# Nanobody changes against a polymerase beta nucleotidyltransferase domain-containing protein

This site poses a mixed chemical problem: a binder must cover aliphatic and aromatic side chains on neighboring helices while accommodating charged residues and exposed backbone beside them. The target is a polymerase beta nucleotidyltransferase domain-containing protein.

Target sequence: MSLPIRKIIKLEYFYFIMVQLIEDKQISKIIEKAKKDEEVLAVALFGSYLTKKDYNDIDVCLFLDKKYSNLKLSNKKIDYAKEVNENIDVQIFQQLPMYIRMRILKEGKIIFVKDMPSLYDLAFLTIKEYNLYEKYYENYLSKMKNG

Starting nanobody: QVQLQESGGGLVQAGGSLRLSCAASERTISNYNVGWFRQGPGKEREFAAAINAEGGSTYYADSVKGRFTISRDNDKNTVYLQMNSLKPDDTAVYYCAAGRGGSGLFYPYDELYDYWGQGTQVTVSS

A model of the two together, with the target as the first chain:
């Protein structure tokens, strides 16, 4: 007896439960577009729910499957922004400053994922880059103090 | 801000059981994703188990799946790691760690946990 369809439906059902807890029509438009976009690996929410700031903006972060040119990333961001109104801010994970990327990994709410192993690989690479950056910056400051 | 204290470690025969406790200094453990990590002799620290803040979903490393159970008692502000069918390879210092917010999906990465306990030694003899 083959189990692939039943296994696929169970995995998709789990991820769709996460999506179905989000009632915003705007976010649903982004999720449906992301499902069809082979370059998008995952979608997360961040922003006001993370910081409790006094505004209603919702930040959406797209995780792409690999690195692309800045032009491609900017075009992708614009393409997704067209689907939503101005109170939803669309960002691309690979374009964000390192501190913001780490904060999204730490505190962001992942609402859609195509492939968990690939998302873990991206997170691992991001953490590794952050650790190296922090190490070089500390060394730089130490050398400037000592002269 | 949150201080974590592990307890329940000790010496146990192979096949035995231990329950580790991770008590938080604040009555807010329910707001944290909590993970257990372990470091055996001469080995790197590795993920063992986690329980997320929202929903209470639990996650386990393949090496402990089926033998370890993580749970949370919010009334006691404590997370537990029940360890059954212990093996000599389970010998390690076990650390409790806590991180705020999010989906908790990145549970294996210790860099994403903000608060750490001092560790408790578990020794499993043959």
């Amino acid at each position: 007896m083959s189990l692939p369809i039943r296994k696929i439906i169970k995995l998709e059902y789990f991820y769709f439960i996460m999506v179905q807890l989000i009632e915003d029509k705007q976010i649903s438009k982004i999720i449906e577009k992301a499902k069809k976009d082979e370059e998008v690996l995952a979608v997360a929410l961040f922003g006001s729910y993370l910081t409790k700031k006094d505004y209603n903006d919702i930040d959406v972060c797209l995780f792409l499957d690999k690195k692309y040119s800045n032009l491609k990333l900017s075009n992708k961001k614009i393409d997704y922004a067209k689907e939503v109104n101005e109170n939803i801010d669309v960002q691309i994970f690979q374009q964000l400053p390192m501190y913001i990327r780490m904060r999204i990994l730490k505190e962001g709410k992942i609402i859609f994922v195509k492939d968990m192993p690939s998302l873990y690989d991206l997170a691992f690479l991001t953490i590794k880059e952050y650790n190296l950056y922090e190490k070089y910056y500390e060394n730089y400051l130490s050398k400037m103090k000592n002269g | 801000q949150v201080q974590l204290q592990e307890s329940g470690g000790g010496l146990v025969q192979a096949g035995g059981s231990l329950r580790l406790s991770c008590a938080a200094s604040e009555r807010t453990i329910s707001n944290y994703n909590v993970g257990w990590f372990r470091q055996g002799p001469g080995k790197e620290r590795e993920f063992a188990a986690a329980i997320n803040a929202e929903g209470g979903s639990t996650y386990y490393a393949d090496s402990v799946k089926g033998r370890f159970t993580i749970s949370r008692d919010n009334d006691k502000n404590t997370v537990y790691l029940q360890m059954n069918s212990l093996k000599p390879d389970d010998t390690a210092v076990y650390y409790c760690a806590a991180g705020r917010g999010g989906s908790g999906l990145f549970y294996p990465y210790d860099e994403l946990y903000d608060y750490w306990g001092q560790g408790t030694q578990v020794t499993v003899s043959s």

Numbering is sequential along each chain, not an antibody scheme. All changes are in the binder, and in CDR3 unless stated. The starting nanobody, which meets the target through CDR3, is the first running best. Every structure and binding effect here is computed rather than measured.

Mutant 1. Note on S103M with L112E: predicted binding goes down. Binder Ser103 originally hydrogen-bonds to the backbone of target Gly108 and Ile110, while binder Leu112 rests against target Leu105, Lys106 and Ile127. The mutant cannot be placed reliably. A carboxylate in leucine's largely nonpolar surroundings may be costly, as may methionine's bulk.

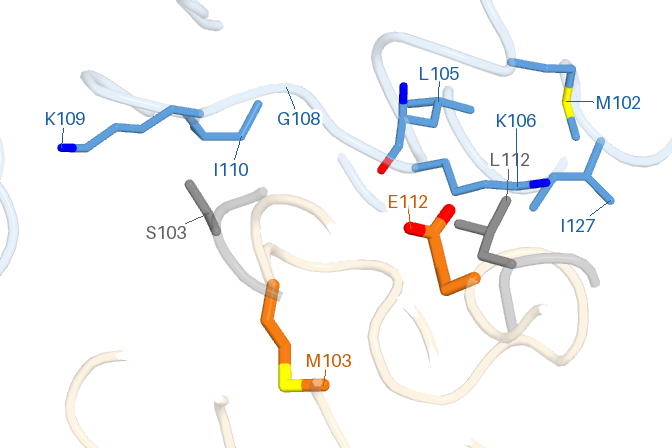
S103M and L112E overlaid on the earlier pose, with old side chains gray, new ones orange and target residues, including Leu105, Ile110 and Ile127, blue. Only one of the repeated predictions is pictured each time, with dashes for its possible hydrogen bonds; the text goes by what most predictions agree on, which may be fewer bonds.

Mutant 2. Engineered into the running best, S103D and Y109K are predicted to loosen binding greatly. Binder Tyr109 lies against target Tyr120, Phe124 and Ile127 and hydrogen-bonds to the Tyr120 backbone. The new contacts are uncertain, but lysine probably replaces that ring poorly, and aspartate brings charge close to target backbone.

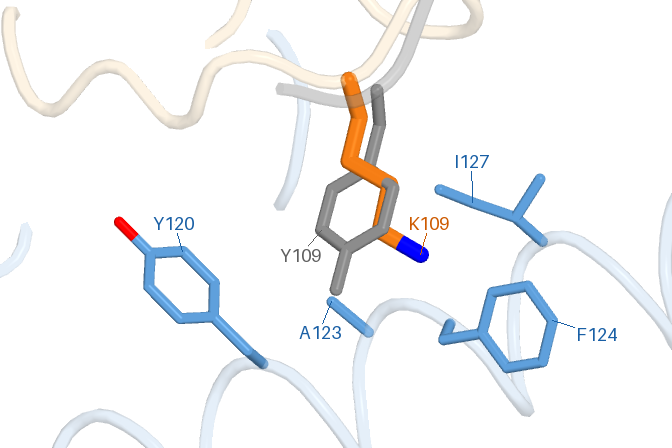
Y109K overlaid on the earlier pose, beside target Tyr120, Phe124 and Ile127.

Mutant 3. In terms of predicted binding, S103N with Y109G and E111S is a large step backward from the running best. No dependable pose emerges. Removing the binder's Tyr109 ring and shortening its Glu111 plausibly uncovers target Ile127, which both residues touch.

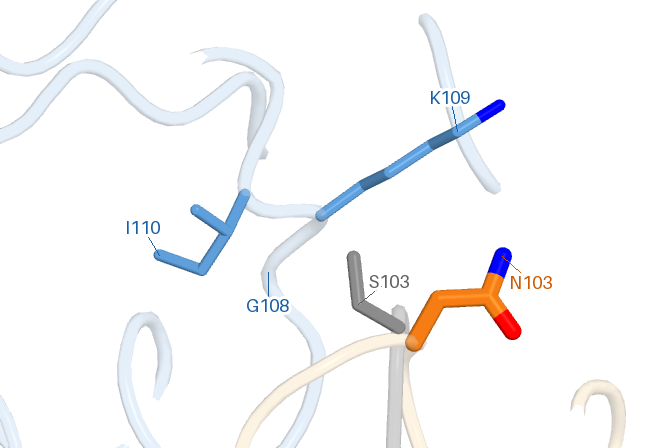
S103N beside target Gly108, Lys109 and Ile110.

Mutant 4. L105I with P108I is likely a large improvement. Binder Pro108 has no persistent contact, whereas Ile108 reaches target Ile9 and Tyr120. Binder residue 105 keeps its contact with target Ile110 and its backbone hydrogen bond to Tyr120, but leaves Met116. Binder Asp62 and Tyr107 gain hydrogen bonds to the backbone of target Ile8 and Lys106, respectively. Added nonpolar burial and release of proline's constraint may both help. Both changes enter the running best.

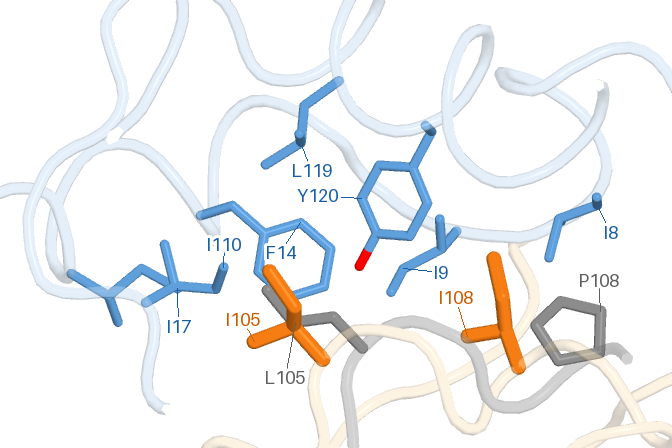
L105I and P108I among target Ile9, Ile110 and Tyr120.

Mutant 5. Versus the running best, Y59V (CDR2) with G101D and I108T is predicted to bind far worse. Binder Val59 gains packing against target Ile9 and binder Asp101 remains peripheral, but Thr108 only grazes target Arg6 and Tyr120. The nanobody shifts, losing hydrogen bonds to target Ile8, Glu107 and Ile110. Threonine may be too small and polar to stand in for isoleucine.

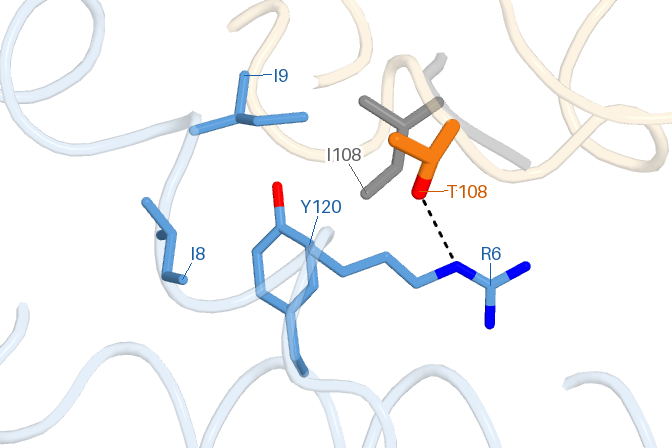
I108T near target Arg6, Ile9 and Tyr120.

Mutant 6. Note on G101E with E111G: predicted binding goes down sharply. In the running best, Gly101 skims target Lys106 and Glu107, while binder Glu111 touches target Ile127 and hydrogen-bonds to Asn131. The mutant's placement is unresolved. Glycine at 111 cannot supply those side-chain contacts and may slacken the loop.

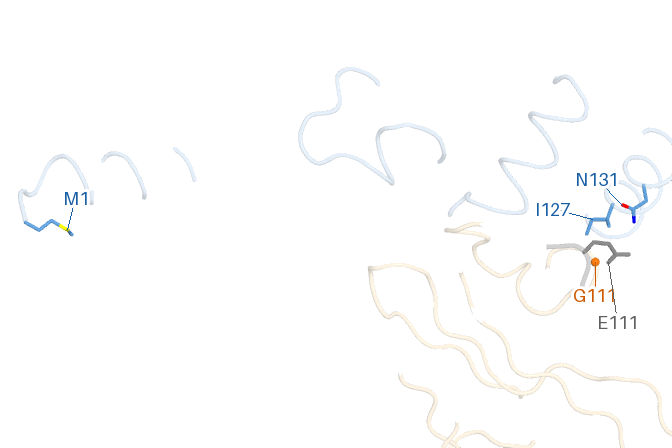
E111G beside target Ile127 and Asn131.

Mutant 7. Engineered into the running best, T58I (CDR2), S103R and E111Y greatly loosen modelled binding. Binder Thr58 has no lasting contact to lose. With no trustworthy pose, one can only infer that arginine crowds the target backbone around Gly108, or that tyrosine fits poorly by target Ile127 and Asn131.

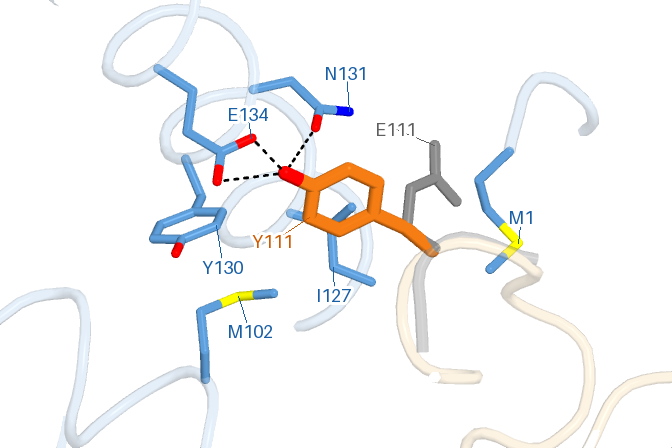
E111Y near target Ile127, Tyr130 and Asn131.

Mutant 8. In terms of computed binding, Y59M (CDR2) with I105F and L112Y is a long step backward. Beforehand, binder Tyr59 brushes target Ile9, binder Ile105 meets target Ile110, and binder Leu112 meets target Lys106 and Ile127. The new arrangement is uncertain, but rings may be too bulky for the two aliphatic positions.

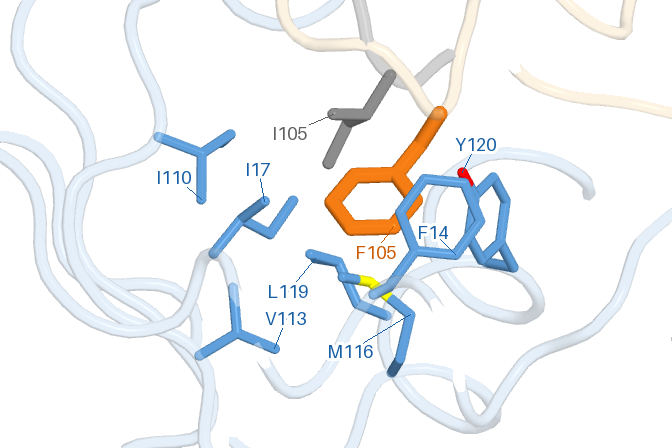
I105F overlaid on the earlier pose, near target Ile110, Met116 and Tyr120.

Mutant 9. R100E with Y109H is likely a setback. Binder residue 100 stays at the fringe of target Lys106 and Glu107. Binder His109 retains target Phe124 and Ile127 but loses both packing and the hydrogen bond with Tyr120. The pose shifts, giving up contacts with target Ile8 and Ile9. The smaller, more polar ring probably covers this helix less well.

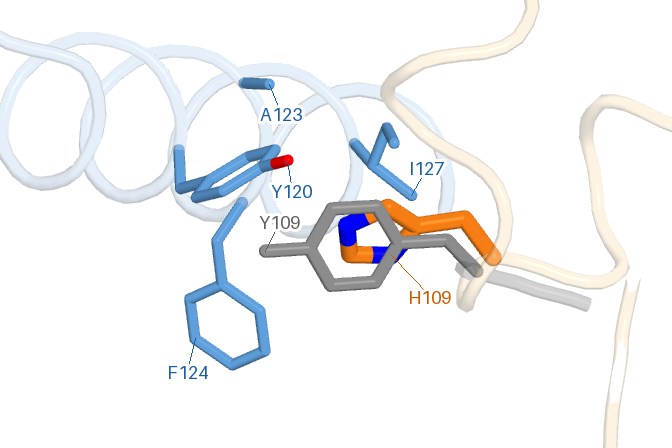
Y109H beside target Tyr120, Phe124 and Ile127.

Mutant 10. Versus the running best, G101W with S103H and F106A is expected to bind much worse. Binder Phe106 nestles among target Leu105, Ile110, Leu119, Tyr120 and Ala123. No reliable pose results. Alanine presumably leaves that hydrophobic pocket empty, though the added bulk at 101 and 103 could also contribute.

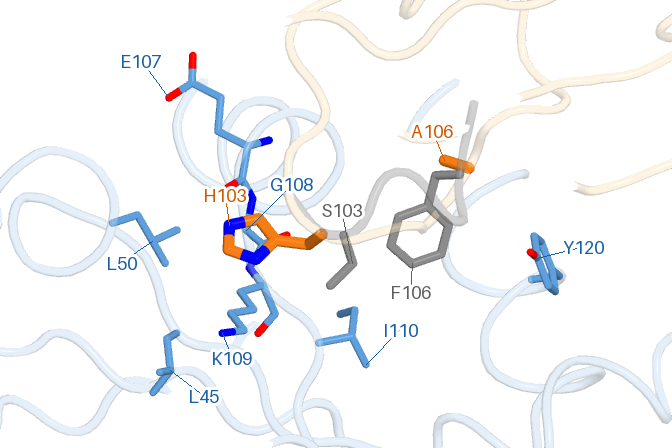
F106A and S103H overlaid on the earlier pose, near target Gly108, Ile110 and Tyr120.

Mutant 11. Note on G102Y with E111W: predicted binding drops steeply. Binder Gly102 makes a backbone hydrogen bond with target Glu107, a close approach that may leave no room for tyrosine. Tryptophan also replaces the binder's polar partner for target Asn131. The mutant's contacts cannot be assigned with confidence.

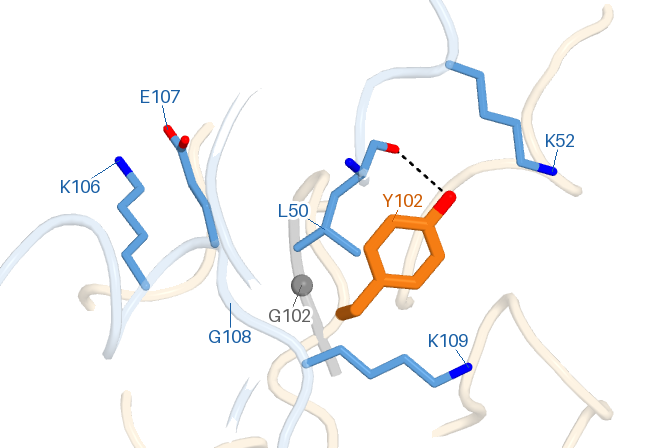
G102Y near target Lys106, Glu107 and Gly108.

Mutant 12. Engineered into the running best, N52T (CDR2), G101E and Y109F tighten predicted binding. Binder residue 52 makes no stable contact either way. Binder Glu101 now lies along target Glu107, Gly108 and Lys109, where the lysine may favor its charge. Binder Phe109 gives up tyrosine's hydrogen bond but keeps its packing and adds target Ala123, suggesting the ring matters more than the hydroxyl. Binder Gly102 switches its backbone bond from target Glu107 to Lys106, and binder Ser103 loses its hydrogen bonds. No single change can be credited, though G101E's presence here suggests that E111G hurts mutant 6. All three enter the running best.

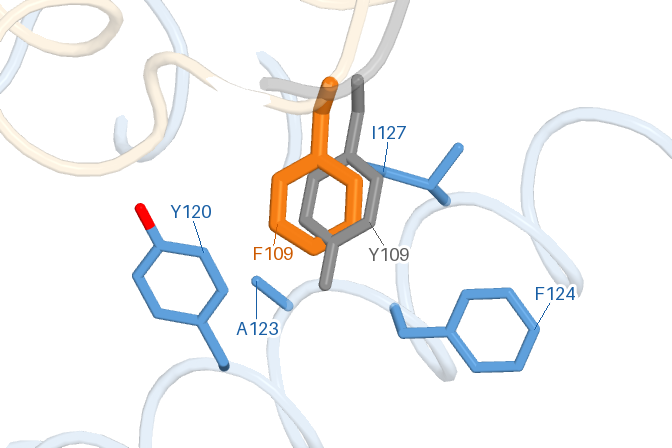
Y109F beside target Tyr120, Ala123, Phe124 and Ile127.

Mutant 13. In terms of predicted binding, I108F with E111W is a major step backward. Binder Ile108 and Glu111 sit against target Tyr120 and Ile127, respectively. Large rings may not fit along this helix, although the mutant's pose is too uncertain to show it.

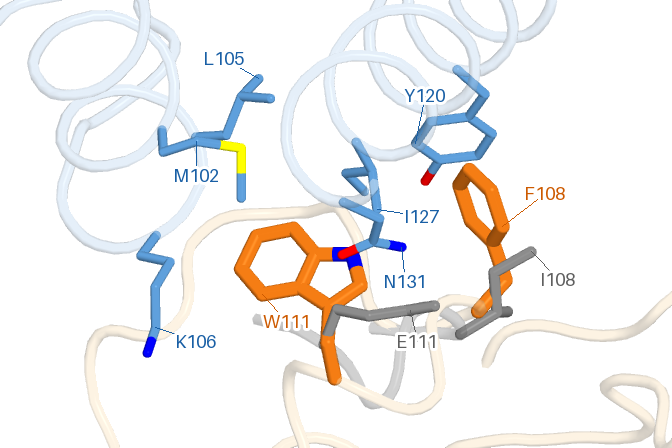
I108F and E111W near target Tyr120, Ile127 and Asn131.

Mutant 14. R100Y with G102Y and F109G is likely a severe setback. In the running best, Arg100 forms a salt bridge with target Glu107. The changes remove that charge, enlarge the glycine bonded to target Lys106 and delete the ring covering target Phe124. Any of these could explain why no convincing pose appears.

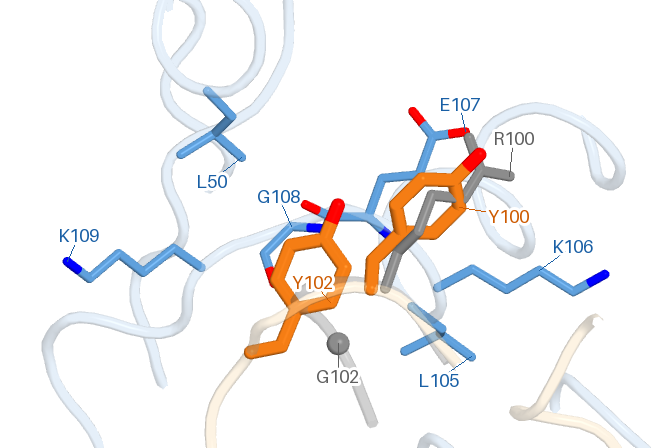
R100Y and G102Y overlaid on the earlier pose, near target Lys106 and Glu107.

Mutant 15. Versus the running best, E101R with I108R is modelled to bind worse. Binder Arg101 loses glutamate's packing and merely brushes target Glu107, perhaps repelled by the neighboring lysines. Binder Gly102 loses its bond to target Lys106, while binder Arg108 still rests on target Tyr120.

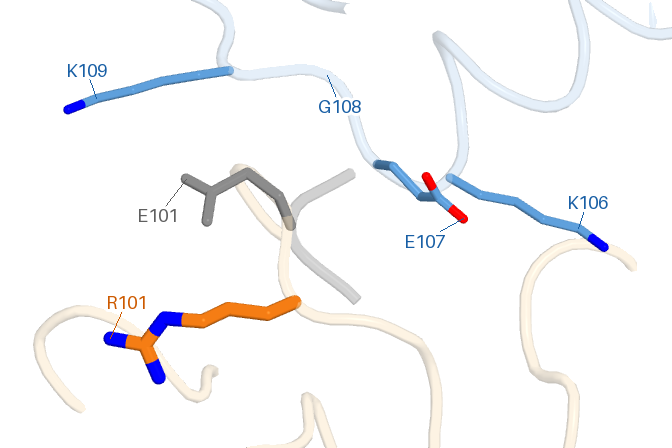
E101R beside target Lys106, Glu107 and Lys109.

Mutant 16. Note on E54L (CDR2) with I105M and I108G: computed binding falls a long way. Binder residue 54 has no consistent contact before or after, and Met105 reproduces isoleucine's contacts with target Ile110, Met116 and Tyr120. Binder Gly108 loses the packing against target Tyr120, a plausible but unisolated cause.

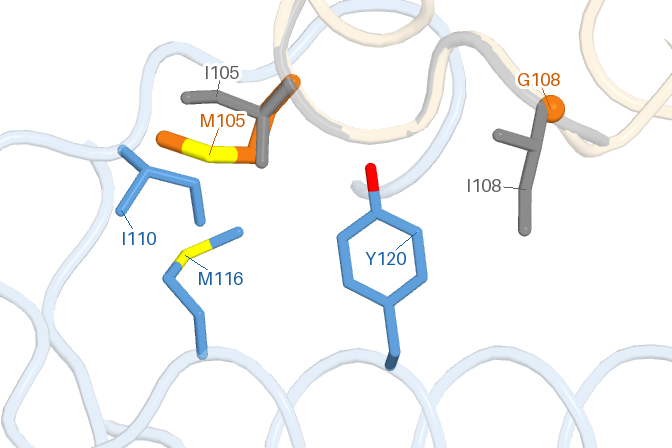
I105M and I108G near target Ile110, Met116 and Tyr120.

The overall best is mutant 12, which carries N52T, G101E, L105I, P108I and Y109F and is predicted to bind far better than the starting nanobody.

Final sequence: QVQLQESGGGLVQAGGSLRLSCAASERTISNYNVGWFRQGPGKEREFAAAITAEGGSTYYADSVKGRFTISRDNDKNTVYLQMNSLKPDDTAVYYCAAGREGSGIFYIFDELYDYWGQGTQVTVSS

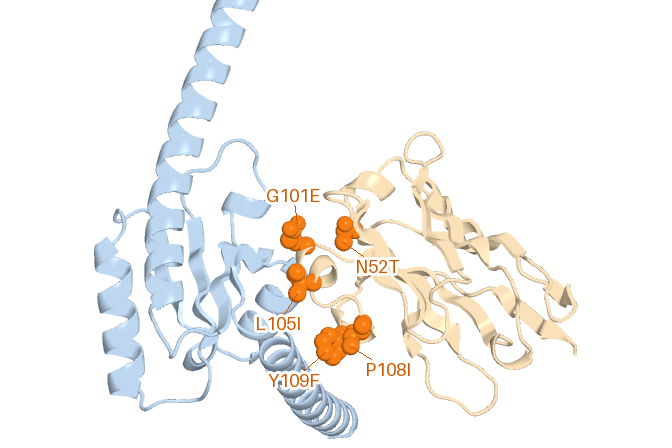
The final complex, with the target pale blue, the binder pale orange and side chains that differ from the start as orange spheres.

The predictions favor a CDR3 with a hydrophobic center: Phe106 in the pocket between target Leu105, Ile110 and Tyr120, and Phe109 over target Ala123, Phe124 and Ile127. Medium-sized aliphatic side chains at binder 105, 108 and 112 complete the cover. At the rim, the favored design pairs binder Arg100 with target Glu107 and binder Asp114 with target Lys106, and has glutamate at binder 101 and 111 and glycine at 102 for close backbone contact.

Because every mutant combines changes, what to avoid is inferred. In the binder, the predictions disfavor losing the rings at 106 and 109, adding rings at 102, 105, 108, 111 or 112, enlarging Ser103, and putting glycine or charge into the hydrophobic positions.